The target is the ArnR1-like winged helix-turn-helix domain-containing protein from Myxococcia.

Target sequence: MAASVDDQTARKGILKQLARNAGSVHIRELHEFSTLRFSRGHQEFSALMEGLVADGLVLYDGQVFHLTEEGQAACGGMLM

Starting antibody Fv, with residues numbered sequentially along each chain: VH: EVQLVESGGGLIQPGGSLRLSCAASGLTISSALMSWVRQAPGKGLEWVSVLLNARNIYYAGSVKGRFTISRDNSKNTLYLQMNSLRAEDTAVYYCARDRITTGLDVWGQGTTVTVSS VL: DIQMTQSPSSLSASVGDRVTITCRASQSVYNLLNWYQQKPGKAPKLLIYAASNLQSGVPSRFSGSGSGTDFTLTISSLQPEDFATYYCQQGYGNPVYTFGPGTKVDIK

The predicted pose of the binder on its target:
Amino acid sequence: MAASVDDQTARKGILKQLARNAGSVHIRELHEFSTLRFSRGHQEFSALMEGLVADGLVLYDGQVFHLTEEGQAACGGMLM
Amino acid sequence: EVQLVESGGGLIQPGGSLRLSCAASGLTISSALMSWVRQAPGKGLEWVSVLLNARNIYYAGSVKGRFTISRDNSKNTLYLQMNSLRAEDTAVYYCARDRITTGLDVWGQGTTVTVSS
Amino acid sequence: DIQMTQSPSSLSASVGDRVTITCRASQSVYNLLNWYQQKPGKAPKLLIYAASNLQSGVPSRFSGSGSGTDFTLTISSLQPEDFATYYCQQGYGNPVYTFGPGTKVDIK
């Protein structure tokens, strides 16, 4: 996108992508999704994911991001 | 300015316990991802533990079951509780801000732990 | 665990030399490979993250390249302040991190 997508929209998009994939996405695939959908580079992607992890919405094991119940609830407000 | 200051190191006998502290300023521990890294005298760097959030914590195999990472958000301080200490735990211990996909970008100056009879 | 090796273990070089240090992972770490500089008695300093990205405040004579298992740190023109030990570190593994054994760069 020529204009930046705001951080809240990008965060919600990431959570929805995790939810669509049974709550788990590999870092390579999630980074590619963020680049294609939100035009975010590595540093911006890293900052988004740090925020989601710090807020307890996502867990990270070194390779895979996992959606938590809190993360599901954060994107489920749009589904319910 | 972001600063991390470790303390709590000292001389301890094998089997003893110590708690290391890492006081932060210029960053908020509750919203940060934090690691402990150690370095034995004359040796390389060894990652010890990371606290990503309250339910997302990892340890190196060499310390798992003996060391516990934690934080006190009201004091803006990270901790490493070290139990059942061994001679091979002798090292300088650093705390660092962890940018999980971009590395450890802020480090303290370290605190020294010596485990010796 | 993902094991990291570095080559050479040490080297001697003169100011102005081009220095190349290599790091190899026992399995692919994607591009999640970082480089640190450490001077005696000091904490490590992040130089390069995600294989090739220069950390803020790091001189442009430092560069990184590679992906997968093979990575290189290059100093294009060595300066007096660059004599230090350099560590690679993977951030892709399970558990989360391992460091290489280090490469010491000494003045010739």
């Amino acid at each position: 996108m020529a204009a930046s997508v705001d951080d809240q929209t990008a965060r919600k998009g990431i959570l929805k992508q995790l939810a669509r994939n049974a709550g788990s996405v590999h870092i390579r695939e999630l980074h590619e999704f963020s680049t294609l959908r939100f035009s975010r580079g590595h540093q911006e992607f890293s900052a988004l994911m740090e925020g989601l992890v710090a807020d307890g919405l996502v867990l990270y094991d070194g390779q895979v991001f996992h959606l938590t119940e809190e993360g599901q609830a954060a994107c489920g407000g749009m589904l319910m | 300015e972001v600063q991390l200051v470790e303390s709590g190191g000292g001389l301890i006998q094998p089997g003893g316990s110590l708690r290391l502290s890492c006081a932060a300023s210029g960053l908020t521990i509750s919203s940060a991802l934090m690691s402990w890294v150690r370095q034995a005298p004359g040796k390389g760097l060894e990652w010890v533990s990371v606290l990503l959030n309250a339910r997302n914590i990892y340890y190196a195999g060499s310390v798992k079951g003996r060391f516990t990472i934690s934080r006190d958000n009201s004091k803006n301080t990270l901790y490493l509780q070290m139990n059942s200490l061994r001679a091979e735990d002798t090292a300088v211990y650093y705390c660092a801000r962890d940018r999980i996909t971009t590395g450890l970008d802020v480090w303290g100056q370290g605190t020294t732990v010596t485990v010796s009879s | 665990d993902i094991q990291m090796t570095q080559s050479p273990s040490s080297l001697s070089a003169s100011v102005g030399d081009r220095v190349t240090i290599t790091c190899r992972a026992s399995q692919s770490v994607y591009n999640l490979l970082n480089w640190y500089q450490q001077k005696p008695g000091k904490a490590p300093k992040l130089l390069i993250y995600a294989a090739s990205n220069l950390q803020s405040g790091v001189p442009s004579r430092f560069s990184g390249s590679g992906s997968g298992t093979d990575f290189t740190l290059t100093i294009s023109s060595l300066q007096p302040e660059d004599f230090a030990t350099y560590y690679c570190q993977q951030g892709y593994g399970n558990p989360v991190y391992t460091f290489g054994p280090g490469t010491k760069v000494d003045i010739k």

All the structures described here, and every gain or loss in binding, were computed by a prediction model; none was measured in a laboratory.

The first variant carried two replacements in VH, L33Q in CDR-H1 and R99Y in CDR-H3. Together they are predicted to destabilize the complex strongly, so the parent sequence stayed as it was. In the parent model, L33 rested against the target's E50 and A54, while R99 formed a salt bridge with E50. Neither new side chain could be placed with confidence. Losing the positive charge opposite E50 may have contributed, but the pair was not separated.

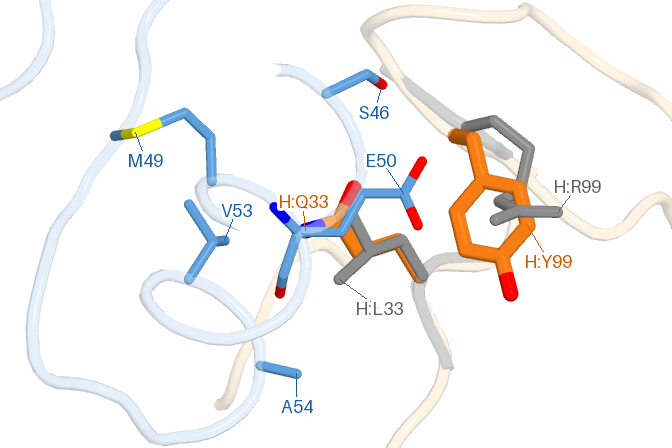
VH L33Q and R99Y near target residues S46, M49, E50, V53 and A54, with the old side chains in gray, the new ones in orange and the target in blue. Throughout, dashed lines are the polar contacts of just the one model drawn; the discussion ignores those that don't recur across predictions.

Next came T101V and T102V, neighboring replacements in CDR-H3 of VH. The pair is computed to be favorable, and both were carried into the parent sequence. T101 had touched I27 and H42 and hydrogen-bonded to H42 and S46; V101 instead lay against H42 and F45. T102 had made little contact, whereas V102 settled on Q43. Nearby, R99 gained hydrogen bonds to Q43 and I100 reached M49, although L33 lost A54. The likely reason is that valine suits this partly greasy helical surface better than threonine, though the two contributions cannot be told apart.

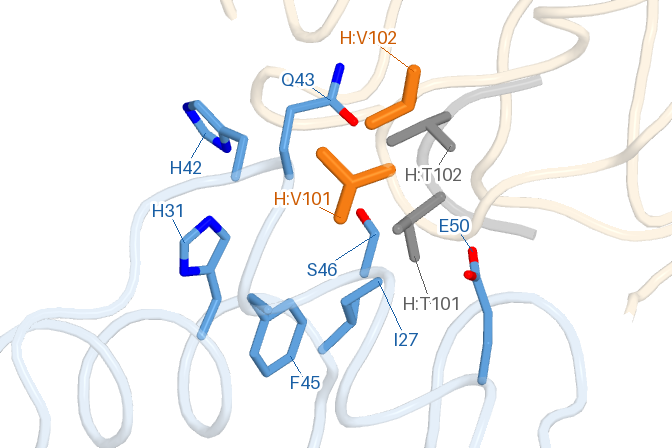
VH T101V and T102V near target residues I27, H31, H42, Q43, F45, S46 and E50.

The following variant paired N56R in CDR-H2 of VH with Y30H in CDR-L1 of VL. Its predicted effect is strongly negative, and neither replacement was kept. In the parent, the N56 side chain hydrogen-bonded to the backbone of Y60 and lay against L59, while VL Y30 covered R28. The model gave no reliable position for either new residue. Arginine may simply be too long for the place of a compact asparagine, but the share owed to Y30H is unknown.

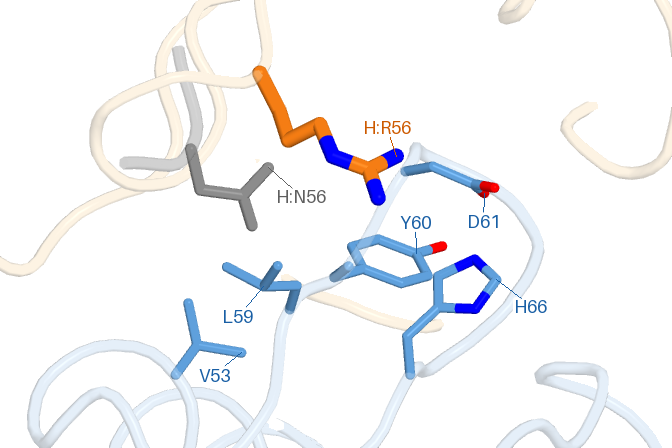
VH N56R near target residues V53, L59, Y60, D61 and H66.

Two VL replacements were then combined: Y49D, in the framework beside CDR-L2, and Y92I in CDR-L3. This variant is predicted to bind far worse, and the parent sequence was retained. Y49 had covered H42 and Q43; D49 kept only H42, now with a hydrogen bond. Y92 had hydrogen-bonded to H26 and touched H26, I27 and Q63, but I92 was left with a backbone hydrogen bond to Q63. Contacts from VH L33 to E50 and from VH N56 to L59 also disappeared, while R99 gained a hydrogen bond to S46. Loss of two aromatic side chains is a plausible cause, without showing which mattered more.

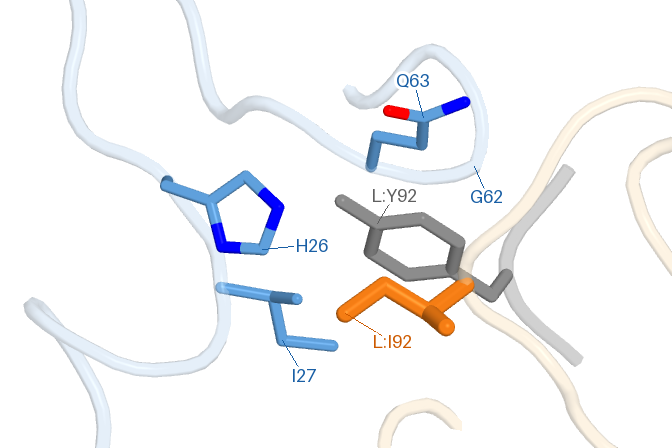
VL Y92I near target residues H26, I27, G62 and Q63.

L33F, in CDR-H1 of VH, was tested by itself. It is computed to be highly unfavorable, so L33 remained. The contacts alone would not have suggested this: F33 still met E50 and added V53, with VL Y92 losing its touch on I27 as the only recorded cost. Phenylalanine's greater bulk may strain the space that leucine fills, but the model does not show that directly.

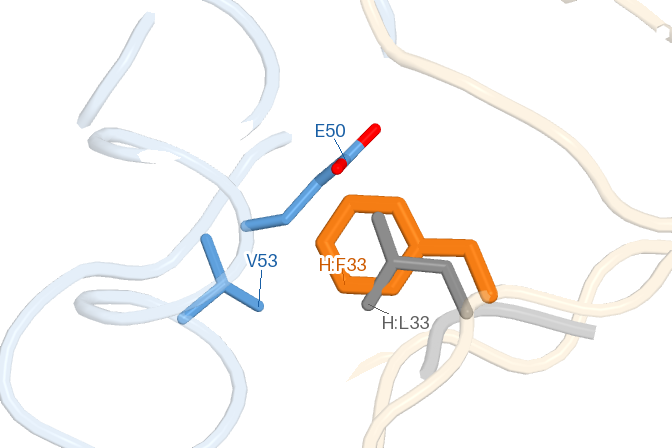
VH L33F near target residues E50 and V53.

In CDR-H2 of VH, L52Y was another single replacement. Its predicted effect is roughly neutral, and the parent sequence was left unchanged. Both L52 and Y52 rested on V53 and Y60. Tyrosine presumably replaces leucine's greasy contact with an aromatic one of similar value here.

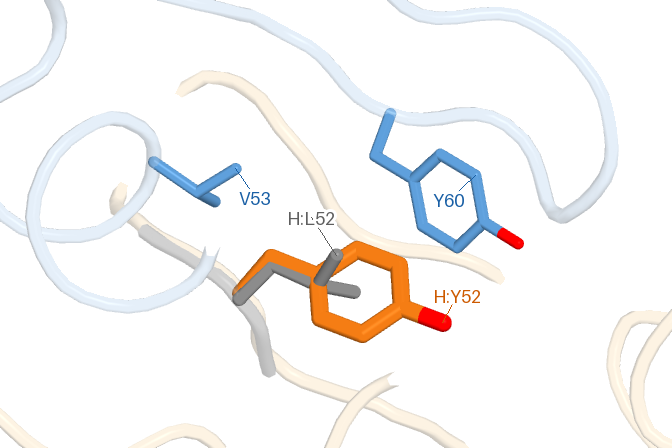
VH L52Y near target residues V53 and Y60.

G93K introduced a long, positively charged side chain into CDR-L3 of VL. It is predicted to destabilize the complex severely and was not carried forward. G93 had sat close to D61, G62 and Q63 with little real contact; K93 lay against Q63. Meanwhile VH lost several contacts: the salt bridge from R55 to E70, the touch of N56 on L59 and the hydrogen bond from Y58 to the backbone of Y60. R55 moved onto L59 instead. Lysine probably needs more room than glycine's place offers, pushing the two proteins into a poorer fit.

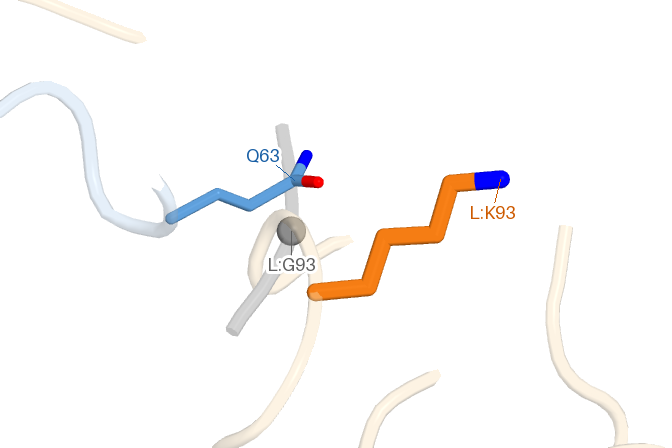
VL G93K near target residue Q63.

The next variant joined S31D in CDR-H1 with L52F in CDR-H2, both in VH. The combination is predicted to bind worse, and the parent sequence stood. Residue 31 barely met A54 before or after the change. F52 kept Y60 but left V53 for D61 and G62. Y58 lost its hydrogen bond to the backbone of Y60, and VL Y92 lost the one to H26. The larger ring at position 52 may have shifted the fit, although a part played by D31 cannot be excluded.

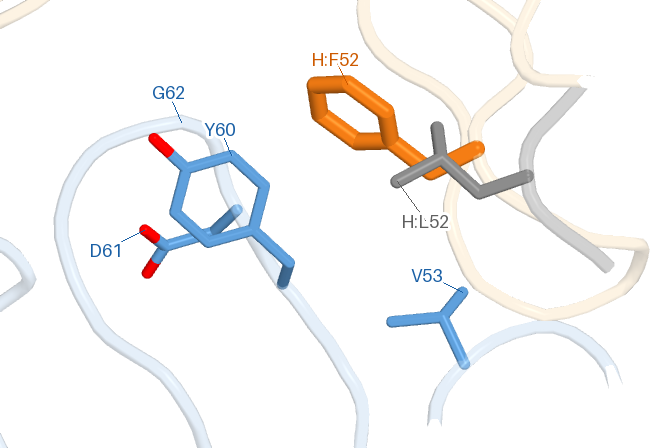
VH L52F near target residues V53, Y60, D61 and G62.

Y92S, in CDR-L3 of VL, was made alone. It is computed to be unfavorable, and Y92 was kept. The tyrosine had hydrogen-bonded to H26 and covered H26, I27 and Q63. All that survived at S92 was a hydrogen bond from its backbone to Q63. Serine is polar but small, so the likeliest loss is the broad contact of the aromatic ring.

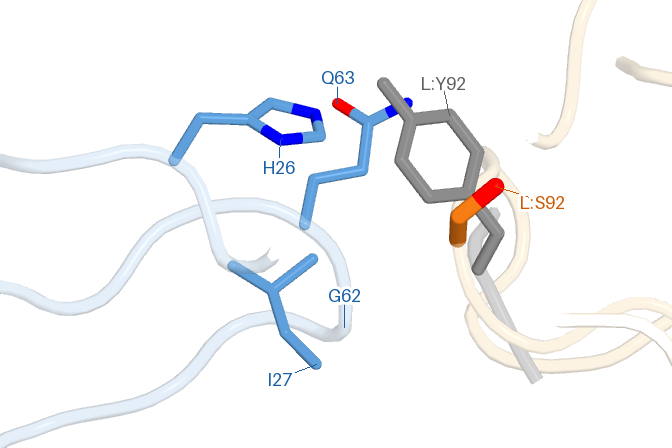
VL Y92S near target residues H26, I27, G62 and Q63.

Another variant combined D98S in CDR-H3 of VH with Y92H in CDR-L3 of VL. The predicted effect is positive, and both replacements entered the parent sequence. Residue 98 only skirted E50 in either form. H92 held the hydrogen bond to H26 and the contacts with H26 and Q63, gave up I27, and added a backbone hydrogen bond to Q63. One plausible benefit is the removal of a negative charge near the acidic E50, but nothing here separates it from the effect of H92.

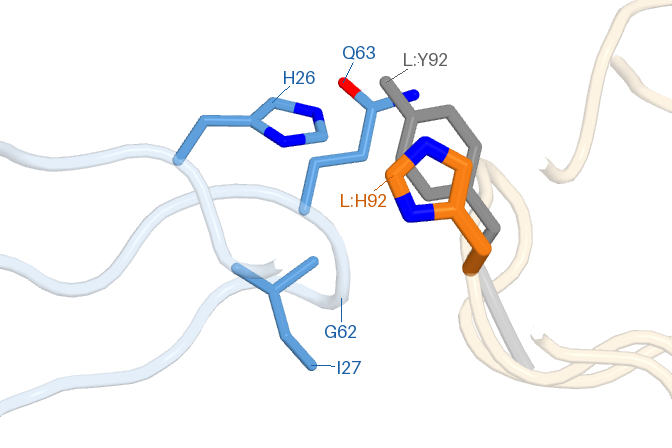
VL Y92H near target residues H26, I27, G62 and Q63.

S31R placed a long, positively charged side chain in CDR-H1 of VH. This single replacement is predicted to stabilize the complex, and it joined the parent sequence. S31 had scarcely touched A54. R31 lay against A54 and formed a salt bridge with D55, so opposite charges offer a direct explanation for the computed gain.

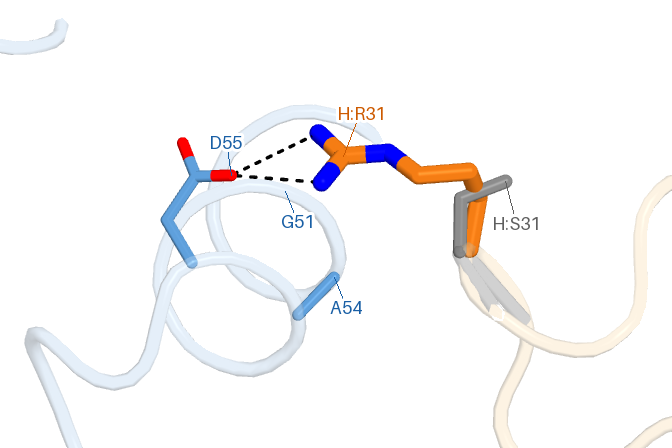
VH S31R near target residues G51, A54 and D55.

Two neighbors in CDR-L3 of VL were then changed together, H92Y and G93N, the first restoring the original tyrosine. The pair is predicted to bind worse, and H92 and G93 were both retained. Y92 reproduced the recorded contacts of H92: a hydrogen bond to H26 and packing against H26 and Q63. At position 93, a hydrogen bond between the backbones of G93 and G62 gave way to one from N93 to Q63. Loss of that backbone pairing may explain the result, though a preference for histidine at 92 could also contribute.

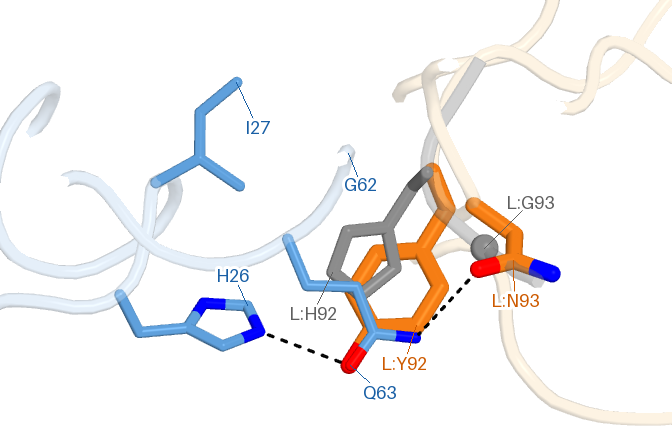
VL H92Y and G93N near target residues H26, I27, G62 and Q63.

L52Y returned, now in the updated parent sequence and accompanied by L32E in CDR-L1 of VL. This variant is computed to be unfavorable, and neither replacement was adopted. Y52 kept Y60 but exchanged V53 for D61 and G62. E32 exchanged a greasy contact with I27 for a salt bridge to R28. Elsewhere in VH, L33 lost E50 and N53 lost both its contact with V53 and its hydrogen bond to that residue's backbone. New contacts from R55 to L59 and from N56 and Y58 to D61 did not compensate in the prediction. The loss of contact around V53 is a reasonable suspect, but the two replacements remain unseparated.

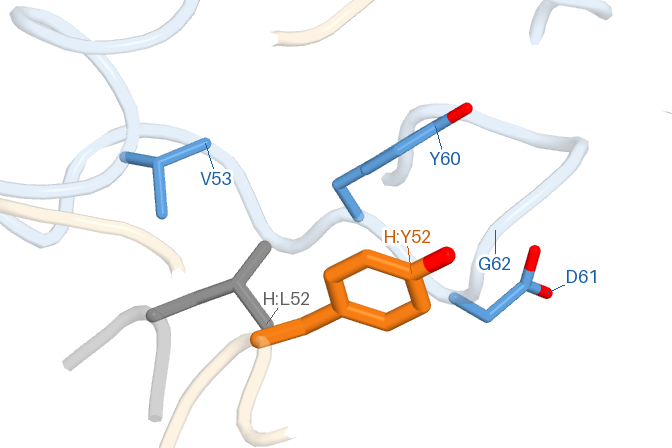
VH L52Y near target residues V53, Y60, D61 and G62.

In VH, N53P in CDR-H2 was combined with S98R in CDR-H3. Together they are predicted to destabilize the complex greatly, so the parent sequence was kept. N53 had hydrogen-bonded through its side chain to the backbone of V53; P53 touched V53 and A54 without that bond. R98 came only marginally near E50 and G62. The salt bridge between R55 and E70 was lost, as were the contacts of L33 with E50 and L52 with V53. A few new contacts appeared, including a hydrogen bond from VL N53 to H42. Proline cannot replace asparagine's polar side chain, which may account for part of the loss.

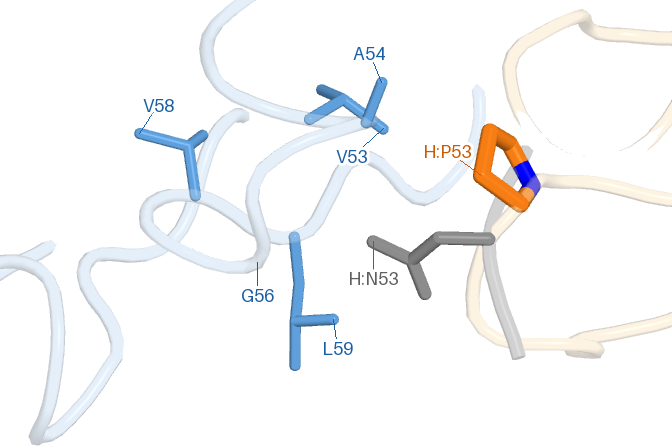
VH N53P near target residues V53, A54, G56, V58 and L59.

L33F was also revisited by itself in the updated parent sequence. It is again predicted to bind worse, though by a smaller margin than before, and L33 stayed. F33 once more touched E50 and gained V53, while N53 lost its packing against V53. Crowding by the larger ring would fit both tests, but it remains an inference.

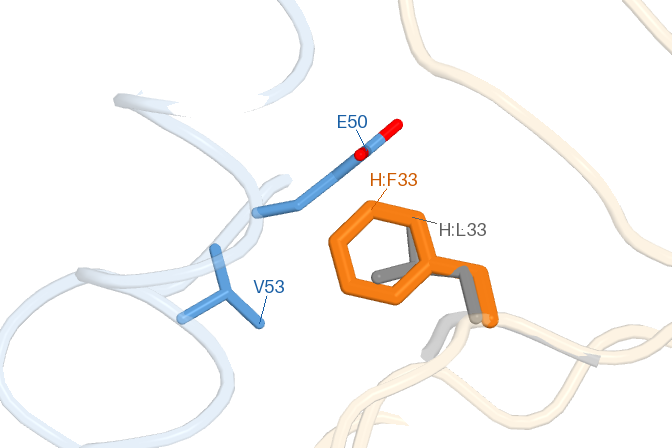
VH L33F near target residues E50 and V53.

A further variant changed adjacent CDR-H2 residues in VH, L52E and N53I. The predicted effect is strongly negative, and the parent sequence was unchanged. L52 had covered V53 and Y60, whereas E52 barely reached Y60. I53 touched V53 and A54 but lost the side-chain hydrogen bond to the backbone of V53. The salt bridge from R55 to E70 and the contacts of L33 with E50 and N56 with L59 went too. Putting charge where a greasy residue had been, and a greasy residue where a polar one had been, probably mismatched this surface.

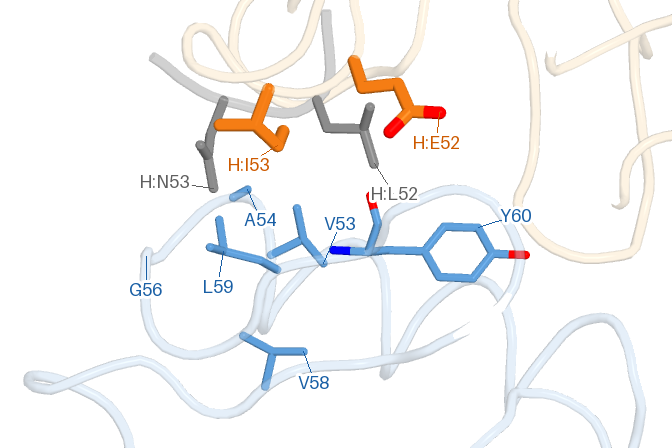
VH N53I and L52E near target residues V53, A54, G56, V58, L59 and Y60.

The overall best design therefore carries S31R, D98S, T101V and T102V in VH, and Y92H in VL. It is predicted to bind far better than the starting antibody, with a confidently modelled interface.

Final sequence: VH: EVQLVESGGGLIQPGGSLRLSCAASGLTISRALMSWVRQAPGKGLEWVSVLLNARNIYYAGSVKGRFTISRDNSKNTLYLQMNSLRAEDTAVYYCARSRIVVGLDVWGQGTTVTVSS VL: DIQMTQSPSSLSASVGDRVTITCRASQSVYNLLNWYQQKPGKAPKLLIYAASNLQSGVPSRFSGSGSGTDFTLTISSLQPEDFATYYCQQGHGNPVYTFGPGTKVDIK

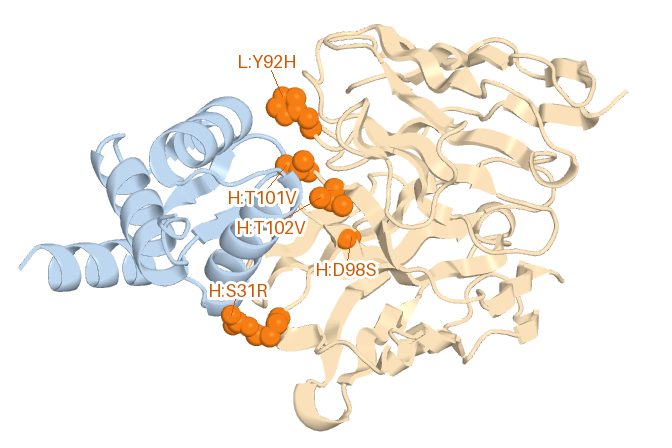
The whole final complex, with the target in pale blue, the binder in pale orange and the side chains that differ from the start shown as orange spheres.

The predictions favor a binder that matches both the greasy and the charged patches of this target. In CDR-H1, they favor R31, whose positive charge can meet D55, and L33, since phenylalanine lost ground in both single tests. In CDR-H2, position 52 wants an uncharged side chain that covers V53 and Y60: leucine serves, and tyrosine matched it when tested alone. N53 and N56 appear valuable as compact polar residues that hydrogen-bond to the target's backbone, though their replacements were tested only in pairs. R55, never varied, supplies the modelled salt bridge to E70.

In CDR-H3, R99 faces E50 and was lost only alongside L33, so its own weight is uncertain. V101 and V102 are favored as a pair against H42, F45 and Q43. S98 is favored over aspartate only in company with H92, and arginine there appeared only in a poor pair.

On VL, position 92 calls for a ring that can also hydrogen-bond to H26. Histidine is the current choice, but its advantage over tyrosine was never isolated. G93 should stay small: lysine was strongly disfavored alone, and asparagine did poorly in a pair. L32 and Y49 are best left in place for now, with the caution that their replacements were never tested singly. Overall, the predictions advise against extra bulk at VH 33 or VL 93, and against giving up the contacts around V53 and Y60.